# Changes to a minibinder against 3-dehydroquinate dehydratase

The target is bacterial 3-dehydroquinate dehydratase.

Target sequence: MKFLIINGPNLNLLGKRQPEIYGRVSLDEINQQLKSLAAEYRVALEFFQSNSEGEIIDVLHRAGTDKTDIDCIILNPGALTHYSYALADAVAAISIPVIEVHLSNIYGREKFRRESVVASVATGQITGFGPASYIAAFYAALYLLGKEMRRI

Starting binder sequence: MKEEIVYEYAVRVELAPGEYSDGLVIFKNADLTDKYMDGNSLVTKYDVPEKDDRFLIALMHIFSALYPGKKVTIKEKRKRVWRN

Co-folded model of the target and the binder:
Amino acid sequence: MKFLIINGPNLNLLGKRQPEIYGRVSLDEINQQLKSLAAEYRVALEFFQSNSEGEIIDVLHRAGTDKTDIDCIILNPGALTHYSYALADAVAAISIPVIEVHLSNIYGREKFRRESVVASVATGQITGFGPASYIAAFYAALYLLGKEMRRI
Amino acid sequence: MKEEIVYEYAVRVELAPGEYSDGLVIFKNADLTDKYMDGNSLVTKYDVPEKDDRFLIALMHIFSALYPGKKVTIKEKRKRVWRN
């Protein structure tokens, strides 16, 4: 079982920029938490972060082929969330479950940030729990793929 | 054309007295149910009764594991029907 974790534009600055909005936890710290959890459940992880819309689309296309063995994608699209129909189309074009995540509650922010064009084509969305949004998405991916969590 | 039932859950975690973490969990259940039919655990939608308690129970387990010893409240906000 293998998950692909994709982080969009500016998420490489997480924990350093606007910590009152995004918190003080870095992307590396989130990825370390995911690695520890994945080891417990014997899940292979692949990580990708890019500030390029085109690179993210290309990675989604490659993950959607039968050559990669990716079972689920956890995607934080960053600002692309609010306007990139090209990204949304890429998500819609693949059969792999895509769980959209956000650290902050995007629906409680500025008007232009209240909409997700990805949400309509994603398998699910988890928003507003800080770094725990990624961890919740990991568990949700296990649940979606028929893996039992202990003591459910 | 497929009909999808969309569940939208408002989740509140009490981190300390008067201190909350609030967010949303939104999932499209129809396609996922088809993928799970052979598993030991099912994520299914029921329209009998009006709620799918199995997914709600799964959410409670997820957030209880994320926030051990914290109070977690989950409230269904709305149900949507998506079409292809």

However plausible they seem, the structures and binding effects described here are computed, not measured.

1. Binder loop residue K28 hydrogen-bonds to the backbone of target A119, S120 and A122, and pairs backbone to backbone with target T123. What does K28G do? Result: It is predicted to destabilize the complex, so the starting design remains the current lead. The binder shifts, and G28 only grazes target T123. Glycine has no side chain to reach the target backbone and may also loosen the loop.

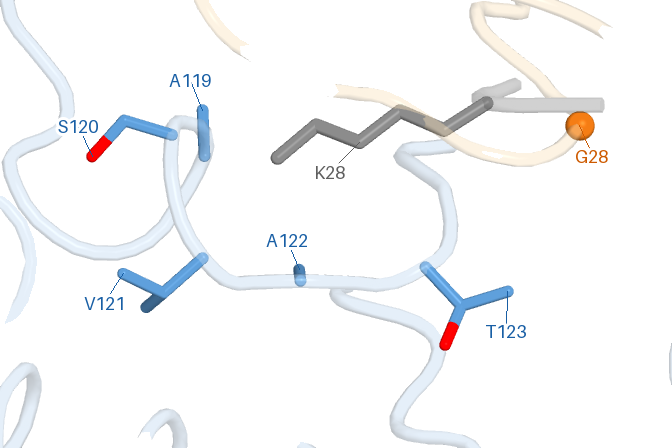
K28G beside target residues A119 to T123, with the old side chain in gray, the new residue in orange and the target in blue. Throughout, dashed lines are the polar contacts of just the one model drawn; a bond that most other predictions lack is treated as absent in the text.

2. A58, in the binder's helix, rests against target Y143. How does A58Q fare? Result: Predicted stability is about the same, and the change is not kept. The binder shifts, but Q58 still meets target Y143, suggesting that a longer, polar side chain fits without adding much.

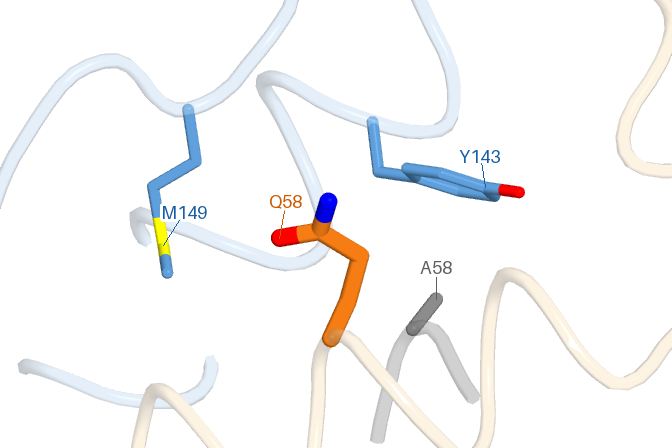
A58Q with target Y143 and M149.

3. Y36, in the binder's third strand, has no lasting contact with the target. What follows from Y36K? Result: The complex is predicted to be about as stable as before, and Y36 stays. K36 also has no lasting contact, which probably explains the tolerance.

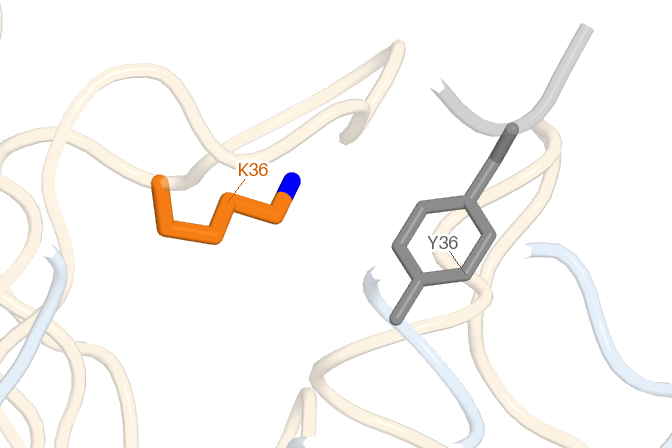
Y36K, with the old binder overlaid on the new pose and no target residue near enough to draw.

4. Binder helix residue H61 touches I152, the target's last residue. What is the effect of H61F? Result: Predicted stability hardly moves, so H61 is retained. F61 lies against target M149 instead, apparently trading one contact for another of similar worth.

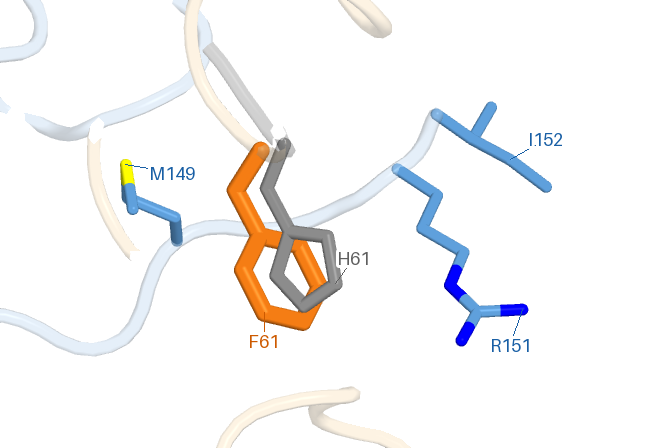
H61F with target M149, R151 and I152.

5. L24, in the binder's second strand, contacts target Y107 and shares a backbone hydrogen bond with target T127. What happens with L24M? Result: The change is predicted to stabilize the complex and joins the current lead. M24 keeps both interactions, while binder F27 loses touch with target L144. Flexible, unbranched methionine may fit more easily, but the contacts do not explain the gain.

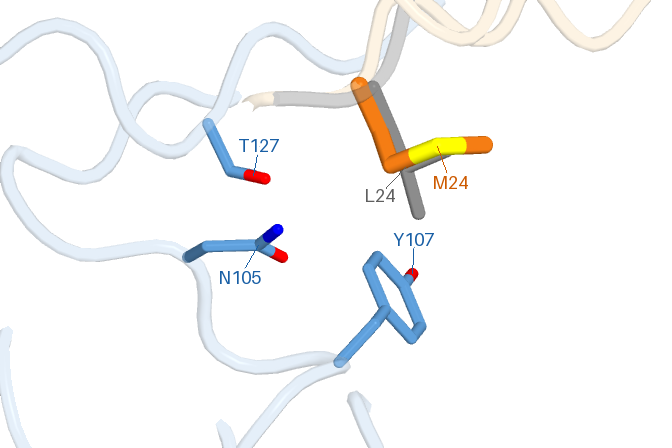
L24M with target N105, Y107 and T127.

6. Binder helix residue F55 lies against target Y143 and hydrogen-bonds to it through its own backbone. How does F55K compare? Result: A less stable complex is predicted, and F55 stays. K55 makes no lasting contact, and binder F27 parts from target I99, T123 and G124. A flexible, charged chain is probably a poor substitute for a ring next to tyrosine.

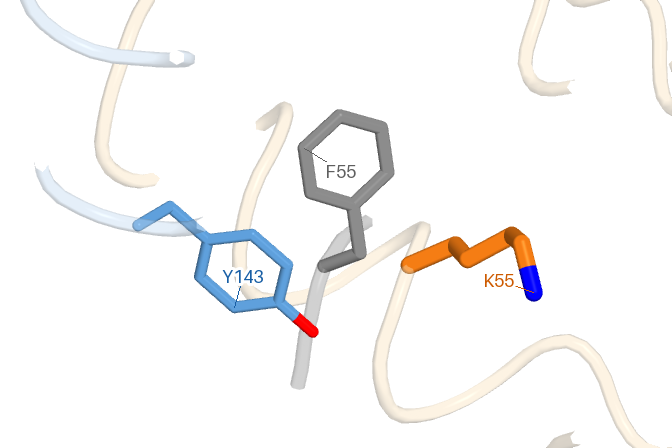
F55K with target Y143.

7. In the current lead, K28 hydrogen-bonds to the backbone of target S120 and A122. What does K28V do? Result: It is predicted to destabilize the complex greatly and is dropped. V28 only brushes target T123, the binder shifts, and its A58 leaves target Y143. Short, branched valine likely lacks the reach and polarity that suit lysine to this site.

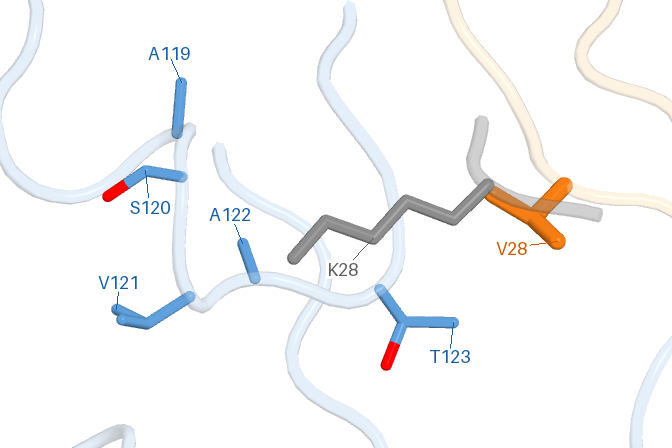
K28V with target residues A119 to T123.

8. Binder helix residue A65 makes only glancing contact with target I152. What comes of A65Y? Result: Strong stabilization is predicted, and the current lead now carries both L24M and A65Y. Y65 hydrogen-bonds to target Q33 and nestles against target A132 and I135. Its ring plausibly covers nonpolar helix surface beyond alanine's reach, while its hydroxyl finds a polar partner. The binder also shifts, bringing its D22 against target N105 and its V25 against target F129, though some other contacts go.

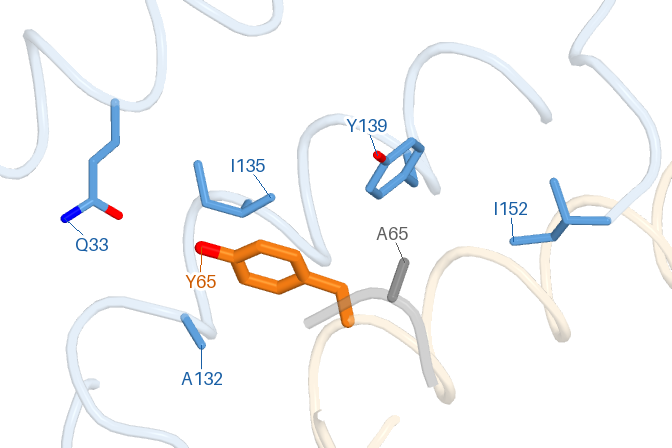
A65Y with target Q33, A132, I135, Y139 and I152.

9. M60, in the binder's helix, leans on target I152. How does M60K fare? Result: The complex is predicted to be far less stable, so M60 stays. K60 has no lasting contact, and the binder shifts, its D22 and V25 losing their new partners. A charged tip probably suits the nonpolar isoleucine less well than methionine does.

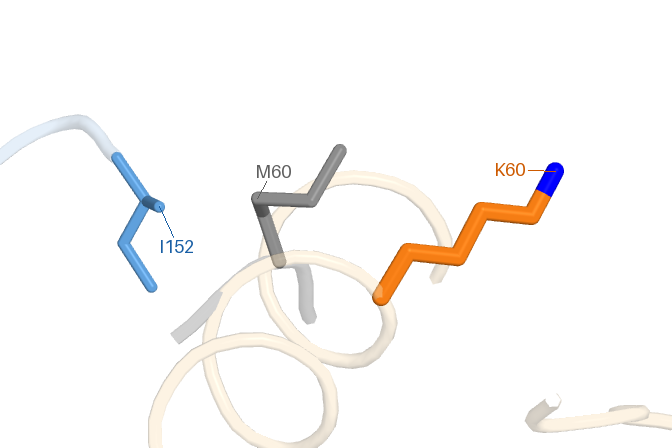
M60K with target I152.

10. Binder loop residue Y67 sits against target F129. What is the effect of Y67F? Result: This change is predicted to destabilize the complex sharply and is set aside. F67 meets target A132 instead, in a shifted pose. Only a hydroxyl is removed, so that group may help position the ring, although it shows no hydrogen bond to the target in the current lead.

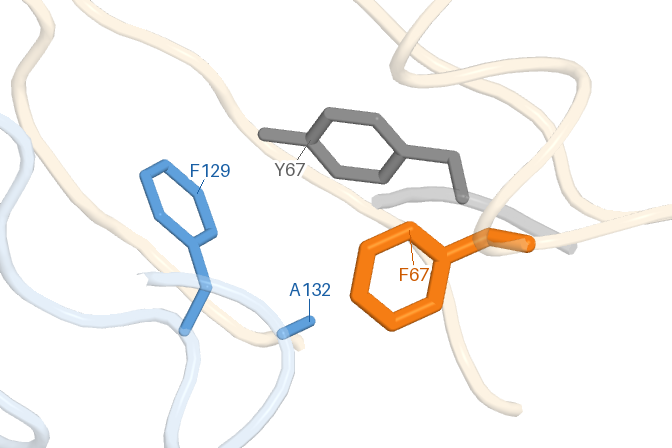
Y67F with target F129 and A132.

11. Binder K28 now rests on target T123 and shares a backbone hydrogen bond with it. What happens with K28R? Result: A large destabilization is predicted, and lysine is retained. R28 keeps that bond, adds one to the backbone of target A119 and touches target S120. However, the binder shifts and its D52 loses a hydrogen bond to target Y143. Positive charge alone seems insufficient, and lysine's slender shape may matter too.

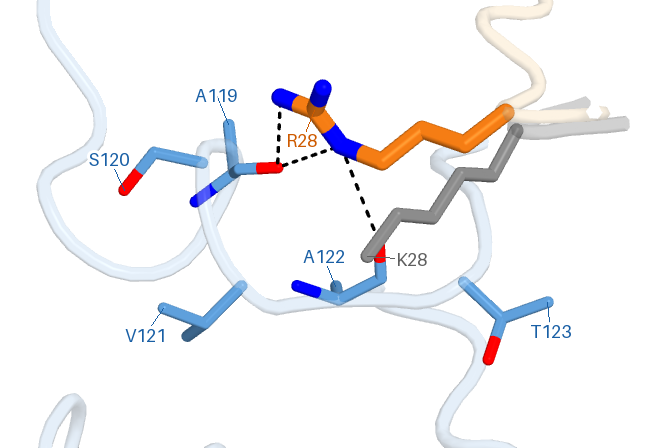
K28R with target residues A119 to T123.

12. Binder F55 still contacts target Y143. What does F55L do? Result: It is predicted to destabilize the complex severely and is not kept. L55 also touches target Y143, but binder D22, V25 and I26 each lose a contact. Together with F55K, this suggests that the site favors an aromatic ring over a merely nonpolar group.

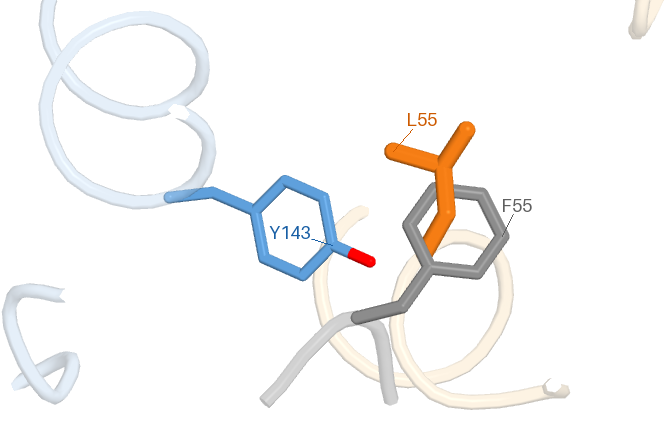
F55L with target Y143.

13. Binder helix residue L56 only skims target R151. How does L56K compare? Result: Predicted stability falls steeply, leaving the current lead unchanged. K56 has no lasting contact, and the pose moves. So little direct contact is lost that the cause may be indirect, perhaps disturbed packing within the binder.

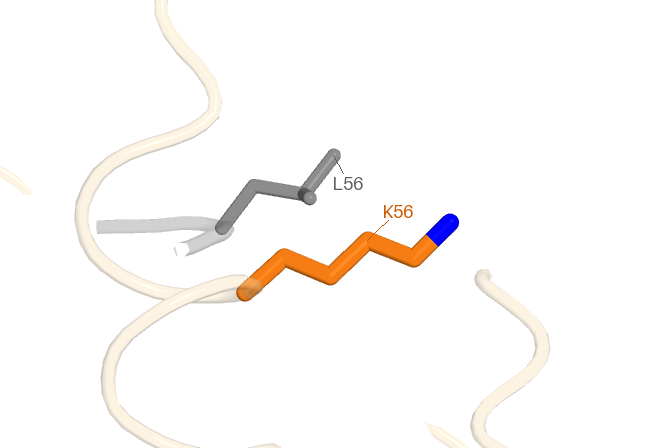
L56K, with the old binder overlaid on the new pose and no target residue near enough to draw.

14. Binder loop residue N29 lightly brushes target Y143 and L144. What follows from N29F? Result: The change is predicted to destabilize the complex greatly and is discarded. F29 only grazes the same pair, and the binder shifts. The ring apparently finds no useful extra surface.

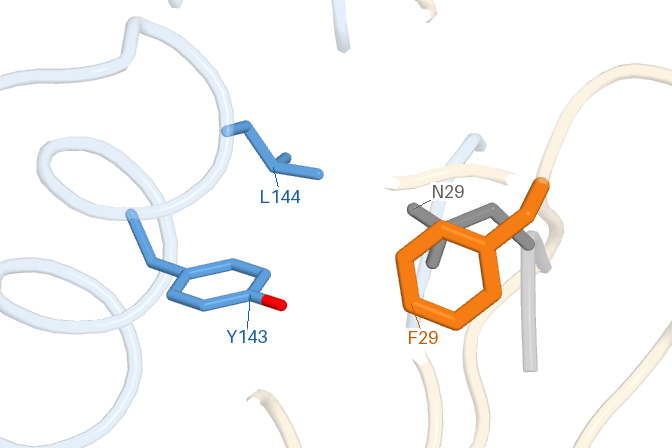
N29F with target Y143 and L144.

15. K77, in the binder's fifth strand, has no lasting contact with the target. How does K77R fare? Result: A much less stable complex is predicted, so K77 stays. R77 has no lasting contact either, so local contacts do not explain the outcome. The binder shifts, and its D22 and V25 lose target N105 and F129, as in every step since A65Y. This hints that the current lead's modelled pose is easily disturbed.

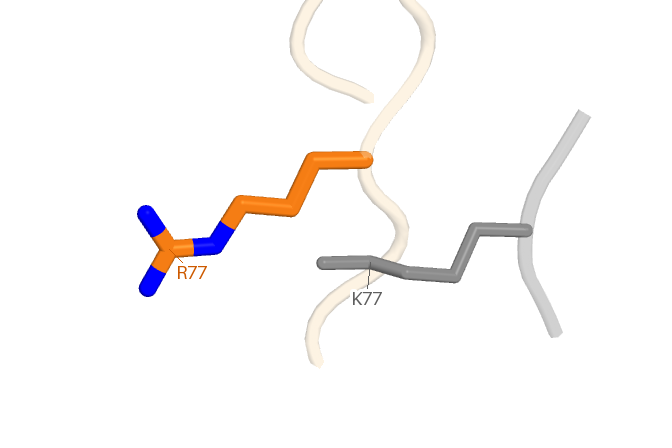
K77R, with the old binder overlaid on the new pose and no target residue near enough to draw.

16. Binder N29 remains at the fringe of target Y143 and L144. What comes of N29S? Result: Strong destabilization is predicted, and the change is dropped. S29 has no lasting contact, and the pose moves. Since larger and smaller replacements both fare badly, asparagine may help shape this loop.

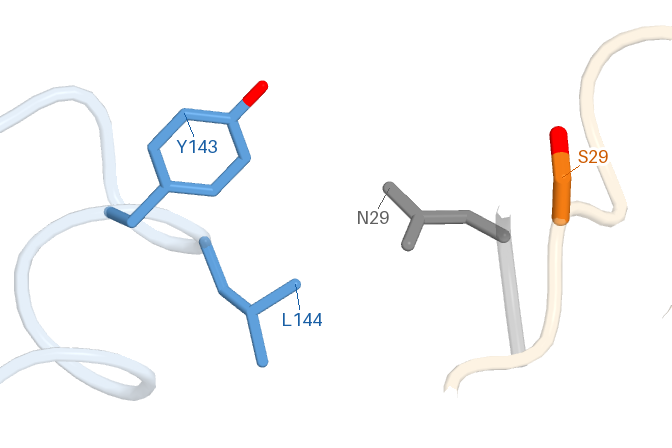
N29S with target Y143 and L144.

17. V25, in the binder's second strand, fits against target I126 and F129. What does V25Y do? Result: It is predicted to destabilize the complex by a wide margin, and valine stays. Y25 touches target I126 but not F129, and binder I26 no longer rests against target Q125. Tyrosine is probably too bulky to sit as valine does.

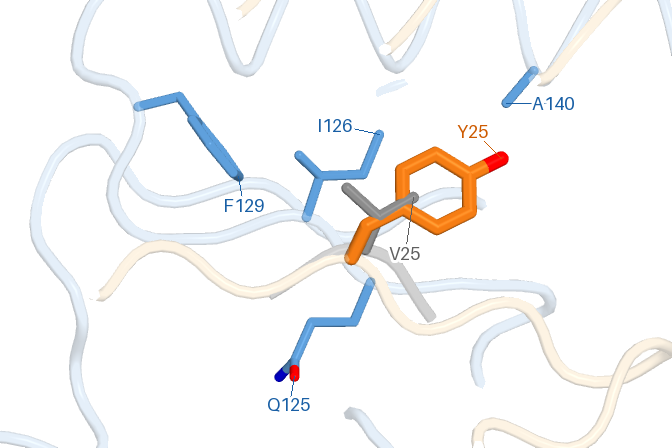
V25Y with target Q125, I126, F129 and A140.

The best design overall carries L24M and A65Y. It is predicted to form a far more stable complex than the starting design, and its interface is modelled with confidence.

Final binder sequence: MKEEIVYEYAVRVELAPGEYSDGMVIFKNADLTDKYMDGNSLVTKYDVPEKDDRFLIALMHIFSYLYPGKKVTIKEKRKRVWRN

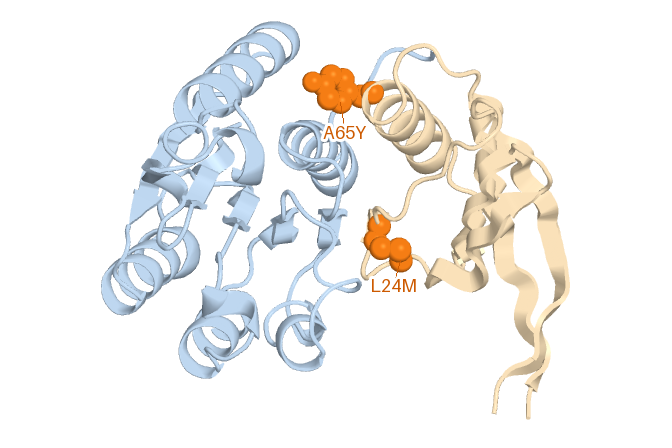
The whole final complex, with the target in pale blue, the binder in pale orange and the side chains changed by L24M and A65Y as orange spheres.

For this target, the predictions favor a binder that offers both a strand and a helix. Along the strand and its adjoining loop, binder M24, I26 and K28 make backbone hydrogen bonds with target T127, Q125 and T123. The preferred binder side chains are methionine over leucine at 24, compact valine at 25, lysine at 28 and asparagine at 29.

On the binder's helix, the largest predicted gain comes from tyrosine at 65, which reaches target Q33, A132 and I135. The predictions also favor aromatic F55 beside target Y143, nonpolar M60 beside target I152 and, just past the helix, Y67 beside target F129. Binder I62 and L66 cover the surface around target A136, though neither is varied here.

The changes at binder positions 36, 58 and 61 make little predicted difference in the starting design. The predictions argue against lysine at 55, 56 or 60, a bulky ring at 25 and replacing K28 or N29. Once Y65 is present, even the conservative changes K28R, F55L, Y67F and K77R are predicted to destabilize the complex greatly, so a change is best judged by its effect on the whole modelled interface.